Researcher: Which surface does this nanobody cover on its target, a heavy metal transporter from Bacteroidota?

The target sequence is: MKTNIIVENLKCNGCANTIRKDVGHLPGVEAVEVNVNSGCVTITHSHEAVALAVRAKLMHLGYPEVDSVHGVSKLALNARSYVSCAVGKMS

The starting nanobody is: QVQLQESGGGLVQAGGSLRLSCAVSGITASDADMYWYRQAPGKQRELVAIIFDDDKTFYADSAKGRFTISRDNTKNTVYLQMDNLKPEDTAVYYCNAQRDYRNYWGQGTQVTVSS

Co-folded model of the target and the binder:
């Protein structure tokens, strides 16, 4: 099954590389597609419960799902995504 | 070789507590994202809790407020403290480590909660 997750803070190919690597190895994830321009992470996964771990990983990496964070907390999450993006470029 | 071995499961009455352990060898548990999953008979495996390599935690809604994931780096062991157990918590509980684009699984430990 496929799930499309629109995320905040997805700005560069380093970010996309981090997502593909870290999300792609979560249990039950079969494929990951990342579109930087739209901010869309598409996962092909074995069953619905897999998506919860994917969303938790994305939030931890600094790419929370749009509308999962209400109000002012979006600004705090933006700072975290720059660190994740830089790590992805270095690897 | 990387090995994960769960222990601490068993039979407990509703309202009781259990502490599961996941002994890790072959890798350092603090360098991995560590997961607890569970699978009840006839159901799909579901996430219970995560402890990330920076010690931040995440809990599934079914676990919040009742379960606590933790790591003891001196013993290279991850724990799941389960309090106020309910019959719907009955499942095989699996430890999982994710590191270097690999997943490692334990064999599982049975938890049975009777009412």
């Amino acid at each position: 099954m496929k799930t499309n997750i629109i995320v905040e803070n997805l700005k560069c190919n380093g970010c996309a590389n981090t997502i593909r690597k870290d999300v792609g190895h979560l249990p039950g994830v079969e494929a990951v597609e990342v579109n930087v321009n739209s901010g869309c992470v598409t996962i092909t996964h074995s069953h619905e419960a897999v998506a919860l771990a994917v969303r938790a990983k994305l939030m931890h990496l600094g790419y929370p799902e749009v509308d999962s964070v209400h109000g002012v907390s979006k600004l705090a999450l933006n700072a975290r995504s720059y660190v994740s993006c830089a790590v992805g470029k270095m690897s | 070789q990387v090995q994960l071995q769960e222990s601490g499961g068993g039979l407990v009455q509703a309202g009781g507590s259990l502490r599961l352990s996941c002994a890790v060898s072959g890798i350092t548990a603090s360098d991995a994202d560590m997961y607890w999953y569970r699978q009840a008979p006839g159901k799909q495996r579901e996430l219970v809790a995560i402890i990330f390599d920076d010690d931040k935690t995440f809990y599934a809604d079914s676990a919040k407020g009742r379960f606590t994931i933790s790591r003891d780096n001196t013993k290279n062991t991850v724990y799941l403290q389960m309090d106020n157990l309910k019959p719907e918590d009955t499942a095989v509980y699996y430890c999982n480590a994710q590191r270097d684009y690999r997943n490692y699984w334990g064999q599982g430990t049975q938890v049975t909660v009777s009412s």

Modeller: It covers two helical stretches and nearby loops. Target Lys21, Asp22, His25, Leu26 and Pro27 form one patch, and Leu52, Ala53, Ala56, Lys57 and His60 another. Numbering is sequential along each chain, not an antibody scheme. All structures and outcomes here are computed, not measured.

Researcher: Where does Asp33Glu+Phe52His+Phe58Trp+Gln98Phe stand relative to the start?

Modeller: Far behind in predicted binding. Originally, binder Asp33 and Gln98 make polar contacts with target Lys57, while binder Phe52 and Phe58 rest along the same helix. The variant has no reliable pose, so no single swap can be blamed.

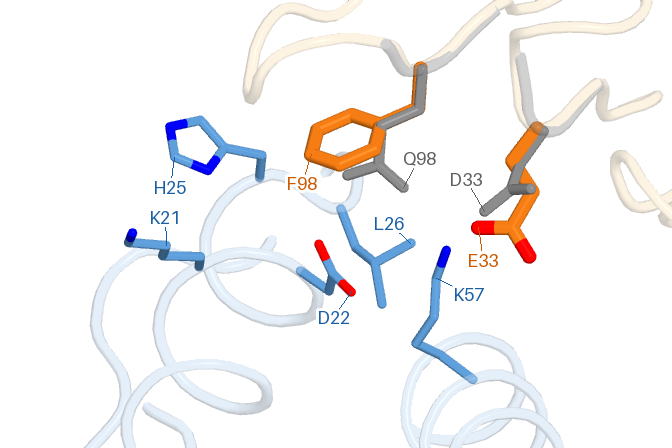
Gln98Phe and Asp33Glu overlaid on the earlier pose near target His25 and Lys57, with old side chains gray, new ones orange and target residues blue. In every panel, a dashed line is a polar contact in that particular model; the text goes by what most predictions agree on, which may be fewer bonds.

Researcher: Does Phe52Leu alone make the binder less effective?

Modeller: Yes, far less, by prediction. The CDR2 phenylalanine lies against target His60, and with leucine no dependable pose emerges. This suggests that hydrophobicity alone cannot replace a broad, flat ring.

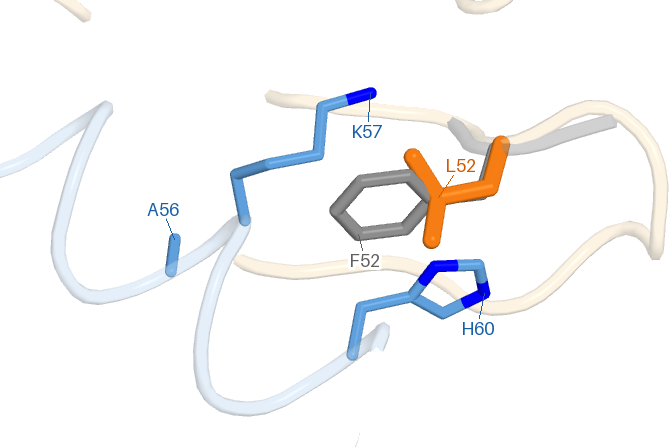
Phe52Leu overlaid on the earlier pose near target Ala56, Lys57 and His60.

Researcher: How does predicted affinity change with Tyr35Glu+Asp54Met+Gln98Val+Tyr101Gln?

Modeller: It falls steeply. The original residues touch target Leu26, His60, His25 and Lys21, among others. Losing two rings and two hydrogen-bonding side chains may be costly, but the new contacts are too uncertain to tell.

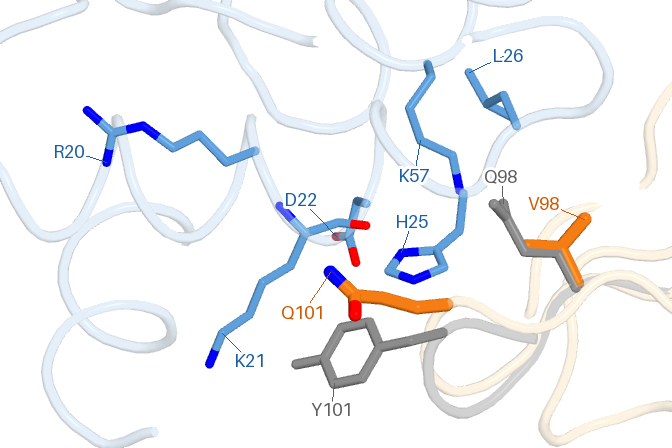
Tyr101Gln and Gln98Val overlaid on the earlier pose near target Lys21, His25 and Lys57.

Researcher: Is Tyr35Arg+Asp54Glu+Tyr101Asp+Arg102Val a better binder than the start?

Modeller: No, it is predicted to be poorer. Charged residues replace the tyrosines covering target Leu26, Lys21 and His25, which plausibly sacrifices packing. The variant cannot be placed with confidence.

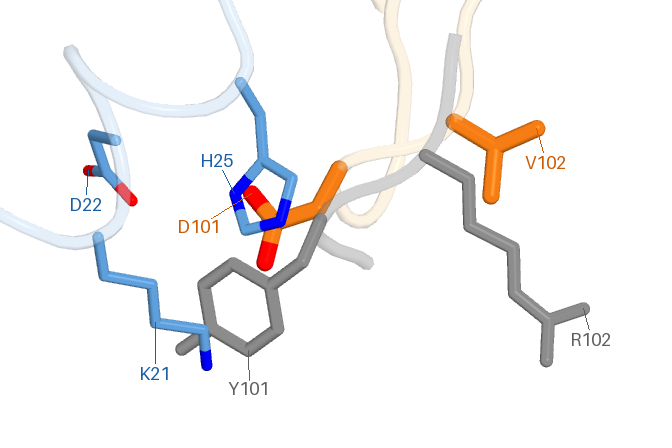
Tyr101Asp and Arg102Val with target Lys21, Asp22 and His25.

Researcher: Is Ile50Leu+Phe52Leu+Asp54Glu+Lys56Glu favourable or unfavourable?

Modeller: Strongly unfavourable, as modelled, with no settled pose. Binder Lys56 sits near target Arg80, so reversing its charge could ease repulsion. However, this CDR2 set includes Phe52Leu, which is very damaging alone.

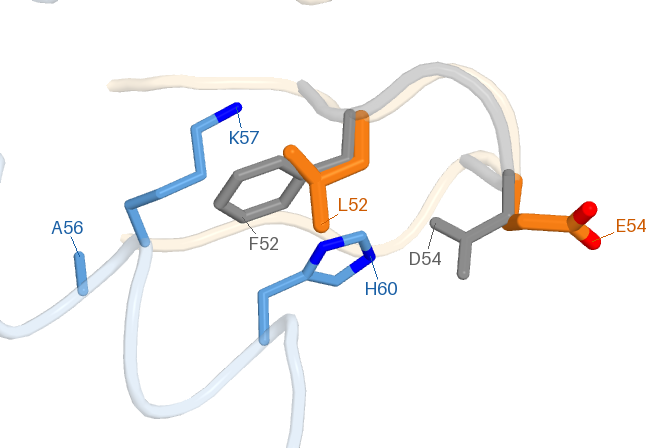
Phe52Leu and Asp54Glu overlaid on the earlier pose near target Ala56 and His60.

Researcher: Is Tyr101Arg enhancing, neutral or detrimental?

Modeller: About neutral for predicted affinity, so it is not kept. In CDR3, arginine preserves the packing against target Lys21 and His25 and adds a salt bridge to target Asp22. The gain may be offset by Lys21's like charge, a lost backbone hydrogen bond to His25, and binder Tyr37 leaving target Pro27.

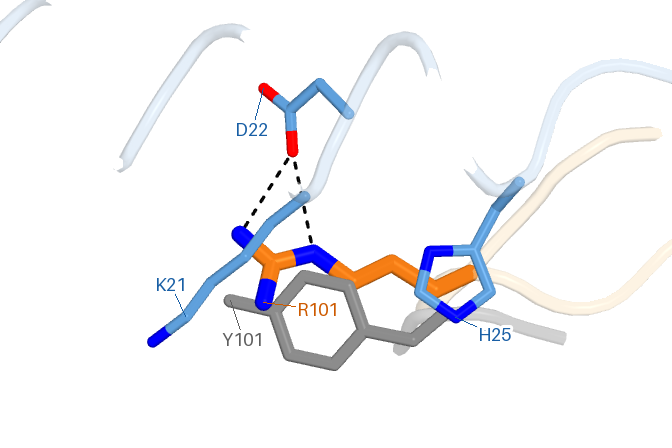
Tyr101Arg with target Lys21, Asp22 and His25.

Researcher: Where does Phe52Ser+Asn96Val+Tyr101Asp+Arg102Ser stand against the start?

Modeller: Far behind, by prediction. The rings that meet target His60 and His25 both give way to small polar groups. Lost packing is a likely cause, though there is no trustworthy pose to confirm it.

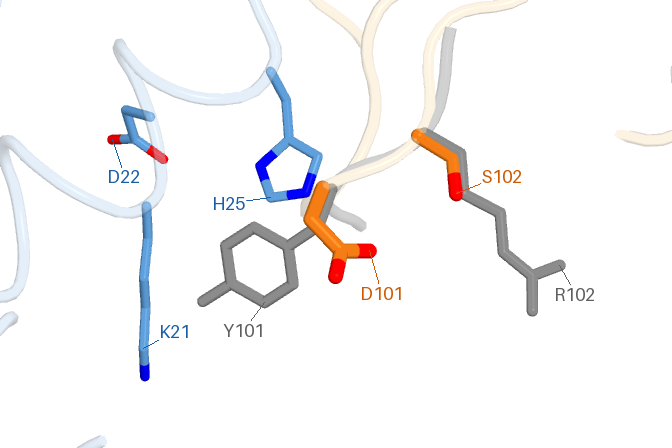
Tyr101Asp and Arg102Ser overlaid on the earlier pose near target Lys21, Asp22 and His25.

Researcher: Does Tyr35Leu+Asp54Gly+Tyr101Trp+Asn103Tyr weaken binding?

Modeller: Yes, predicted binding is much weaker. Binder Asp54 and Asn103 originally hydrogen-bond to target His60 and the His25 backbone, respectively. The variant's placement is unresolved, leaving each swap's share unknown.

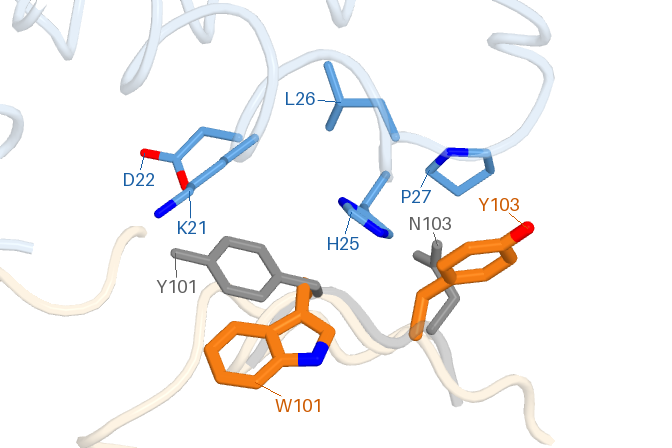
Tyr101Trp and Asn103Tyr overlaid on the earlier pose near target Lys21, His25 and Pro27.

Researcher: What happens to predicted affinity with Phe58Val?

Modeller: It holds roughly steady, and the start stays the best design so far. Valine still meets target Leu52 and Ala56, so a ring seems dispensable on this nonpolar patch. Nearby, the hydrogen bond to target His60 passes from binder Asp54 to Asp53.

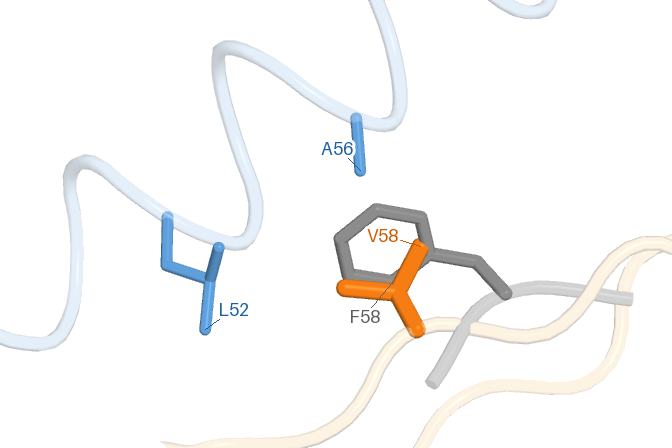
Phe58Val with target Leu52 and Ala56.

Researcher: Does Arg102Asn give a better binder?

Modeller: No, they are predicted to be on par, and the swap is not kept. Neither residue touches the target consistently. Binder Asp54 gains a salt bridge to target Arg80, without evident benefit.

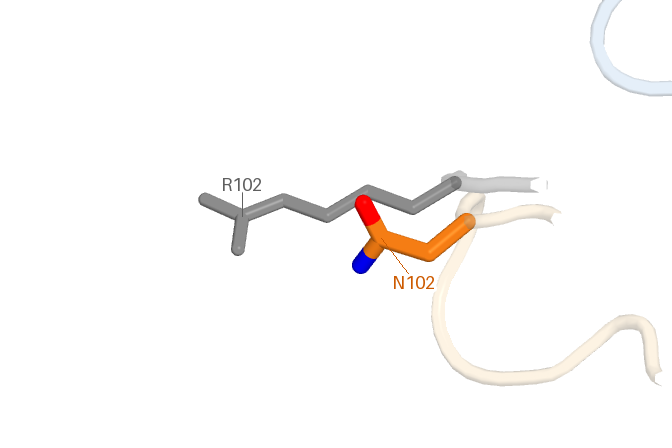
Arg102Asn, with no target residue near enough to draw.

Researcher: Is Phe52Trp favourable or unfavourable?

Modeller: Favourable in the prediction, making it the best design so far. Tryptophan keeps the contact with target His60 and also reaches target Ala56. Together with the leucine result, this suggests the site rewards a large aromatic face.

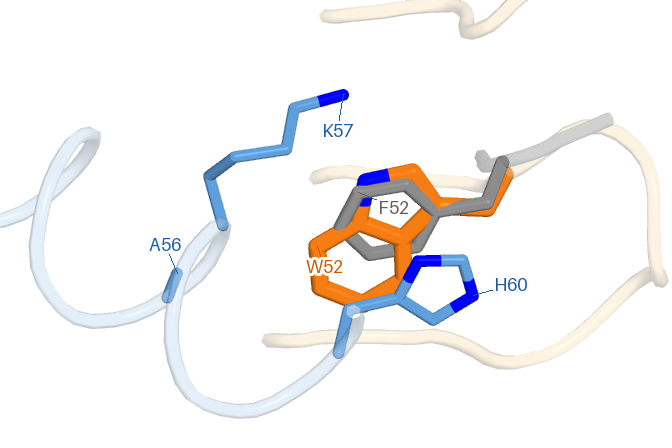
Phe52Trp with target Ala56, Lys57 and His60.

Researcher: How would you classify adding Asp33Glu+Thr57Ile+Asn96Met+Tyr101Arg to that design?

Modeller: As enhancing predicted affinity, so all four carry forward. Binder Glu33 retains the salt bridge to target Lys57, and binder Gln98 gains a hydrogen bond to that lysine. Binder Met96 lies against target Pro27, which asparagine only grazes. Binder Arg101 pairs with target Asp22, while binder position 57 makes no lasting contact either way. Tyr101Arg is neutral alone in the starting design, and no one swap can take the credit.

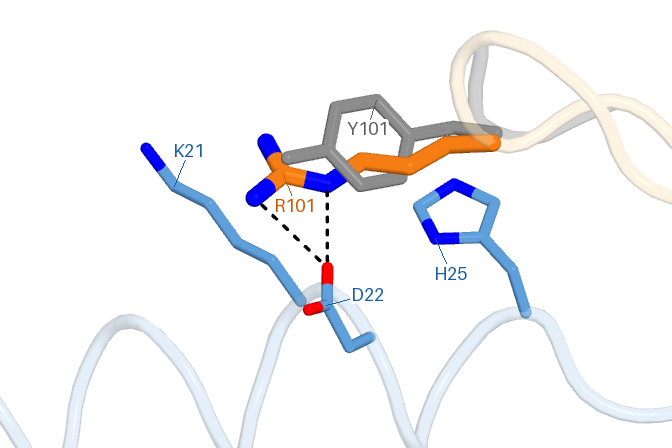
Tyr101Arg with target Lys21, Asp22 and His25.

Researcher: Where does Gln98Tyr stand against the best design so far?

Modeller: Ahead in predicted binding, and it is kept. The CDR3 glutamine hydrogen-bonds to target Lys57 and the His25 backbone. Tyrosine instead hydrogen-bonds to target Asp22 and rests against both Asp22 and His25, while binder Arg101 gains a backbone hydrogen bond to His25. This apparently outweighs binder Asp54 and Lys56 losing contact with target His60.

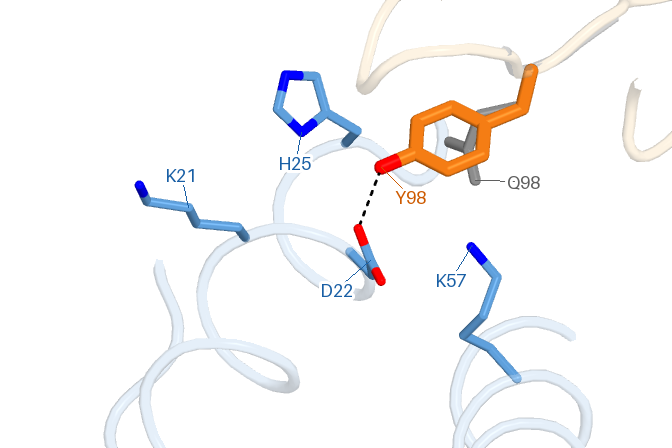
Gln98Tyr, with the old binder overlaid on the new pose, near target Asp22, His25 and Lys57.

Researcher: Does Asn103Asp make that binder less effective?

Modeller: Yes, much less, as modelled. Asparagine hydrogen-bonds to the backbone of target His25, whereas aspartate hardly reaches that residue. They are similar in size, but aspartate cannot donate a hydrogen bond, which probably matters here. Binder Met96 and Leu47 also lose their packing against target Pro27 and Leu52.

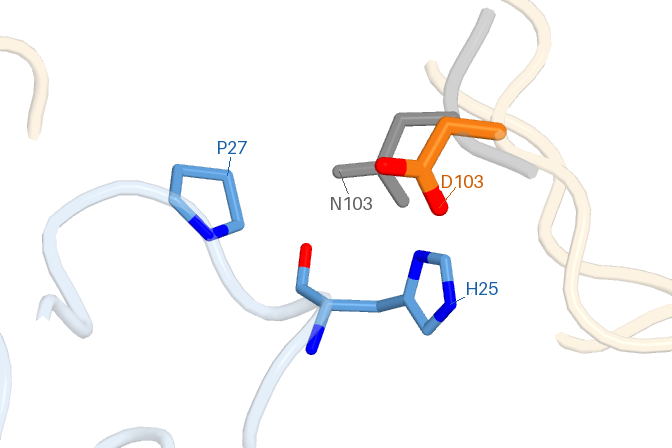
Asn103Asp with target His25 and Pro27.

Researcher: How does predicted affinity respond to Glu33Ala+Tyr98Ile+Arg101Leu+Asn103Trp?

Modeller: It drops sharply. Nonpolar side chains replace those forming salt bridges or hydrogen bonds with target Lys57, Asp22 and His25. That likely explains the drop, although no credible pose is available.

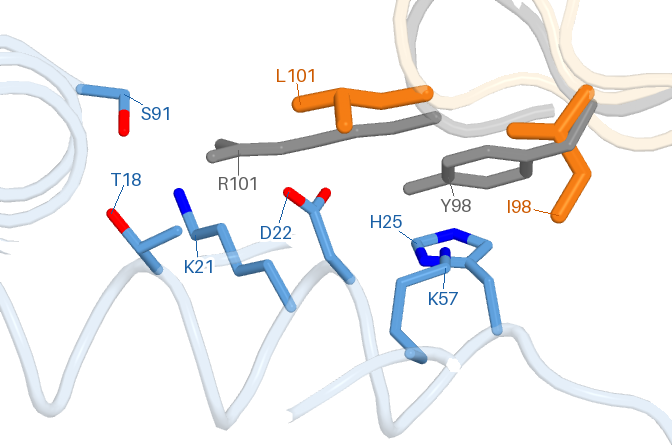
Arg101Leu and Tyr98Ile overlaid on the earlier pose near target Lys21, Asp22 and His25.

Researcher: Is the Asn103Tyr variant better than the best design so far?

Modeller: No, it is predicted to be a far poorer binder. Tyrosine touches target Pro27 but gives up the hydrogen bond to the target His25 backbone. Binder Arg101 loses its own bond to His25, and binder Tyr37 and Tyr98 lose some packing. As with aspartate, the missing amide seems important.

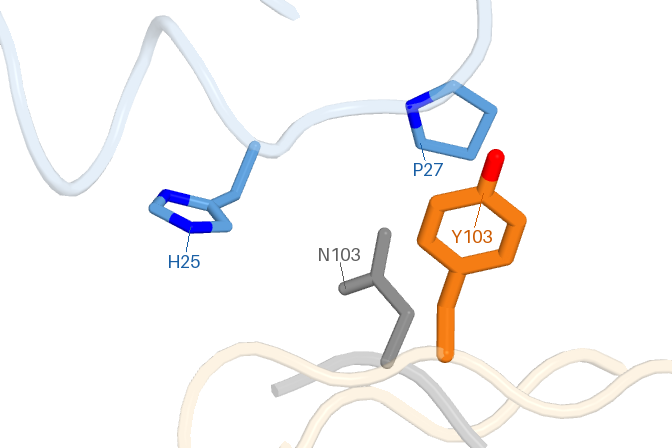
Asn103Tyr with target His25 and Pro27.

Researcher: Which design is best overall?

Modeller: The one carrying Asp33Glu+Phe52Trp+Thr57Ile+Asn96Met+Gln98Tyr+Tyr101Arg. It is predicted to bind far better than the start, with moderate confidence in the interface.

Its sequence is: QVQLQESGGGLVQAGGSLRLSCAVSGITASDAEMYWYRQAPGKQRELVAIIWDDDKIFYADSAKGRFTISRDNTKNTVYLQMDNLKPEDTAVYYCMAYRDRRNYWGQGTQVTVSS

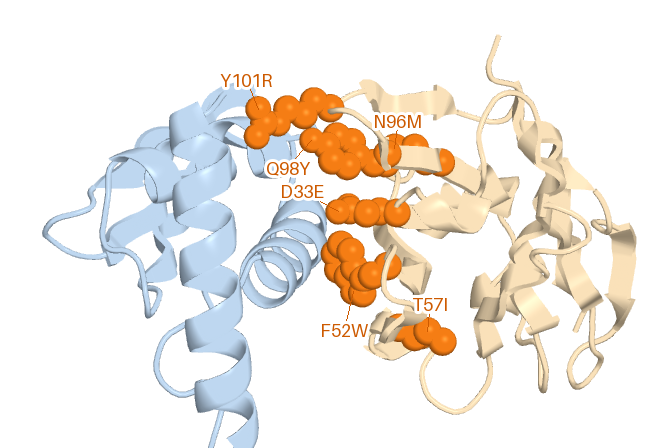
The whole final complex, with the target pale blue, the binder pale orange and side chains that differ from the start as orange spheres.

Researcher: What does this target want from a binder?

Modeller: The predictions most clearly favour tryptophan at binder position 52, spanning target Ala56, Lys57 and His60; tyrosine at 98, meeting target Asp22 and His25; and asparagine at 103, bonding to the His25 backbone. As a group, they also favour an acid at 33 for target Lys57, methionine at 96 for target Pro27, and arginine at 101 for target Asp22. Position 58 accepts either phenylalanine or valine. Binder Tyr35 and framework Tyr37, Leu47 and Trp105 cover further nonpolar surface, though their individual contributions are untested.

The predictions argue against leucine at 52, against trading the amide at 103 for an acid or a bulky ring, and against stripping away several aromatic or polar contacts at once.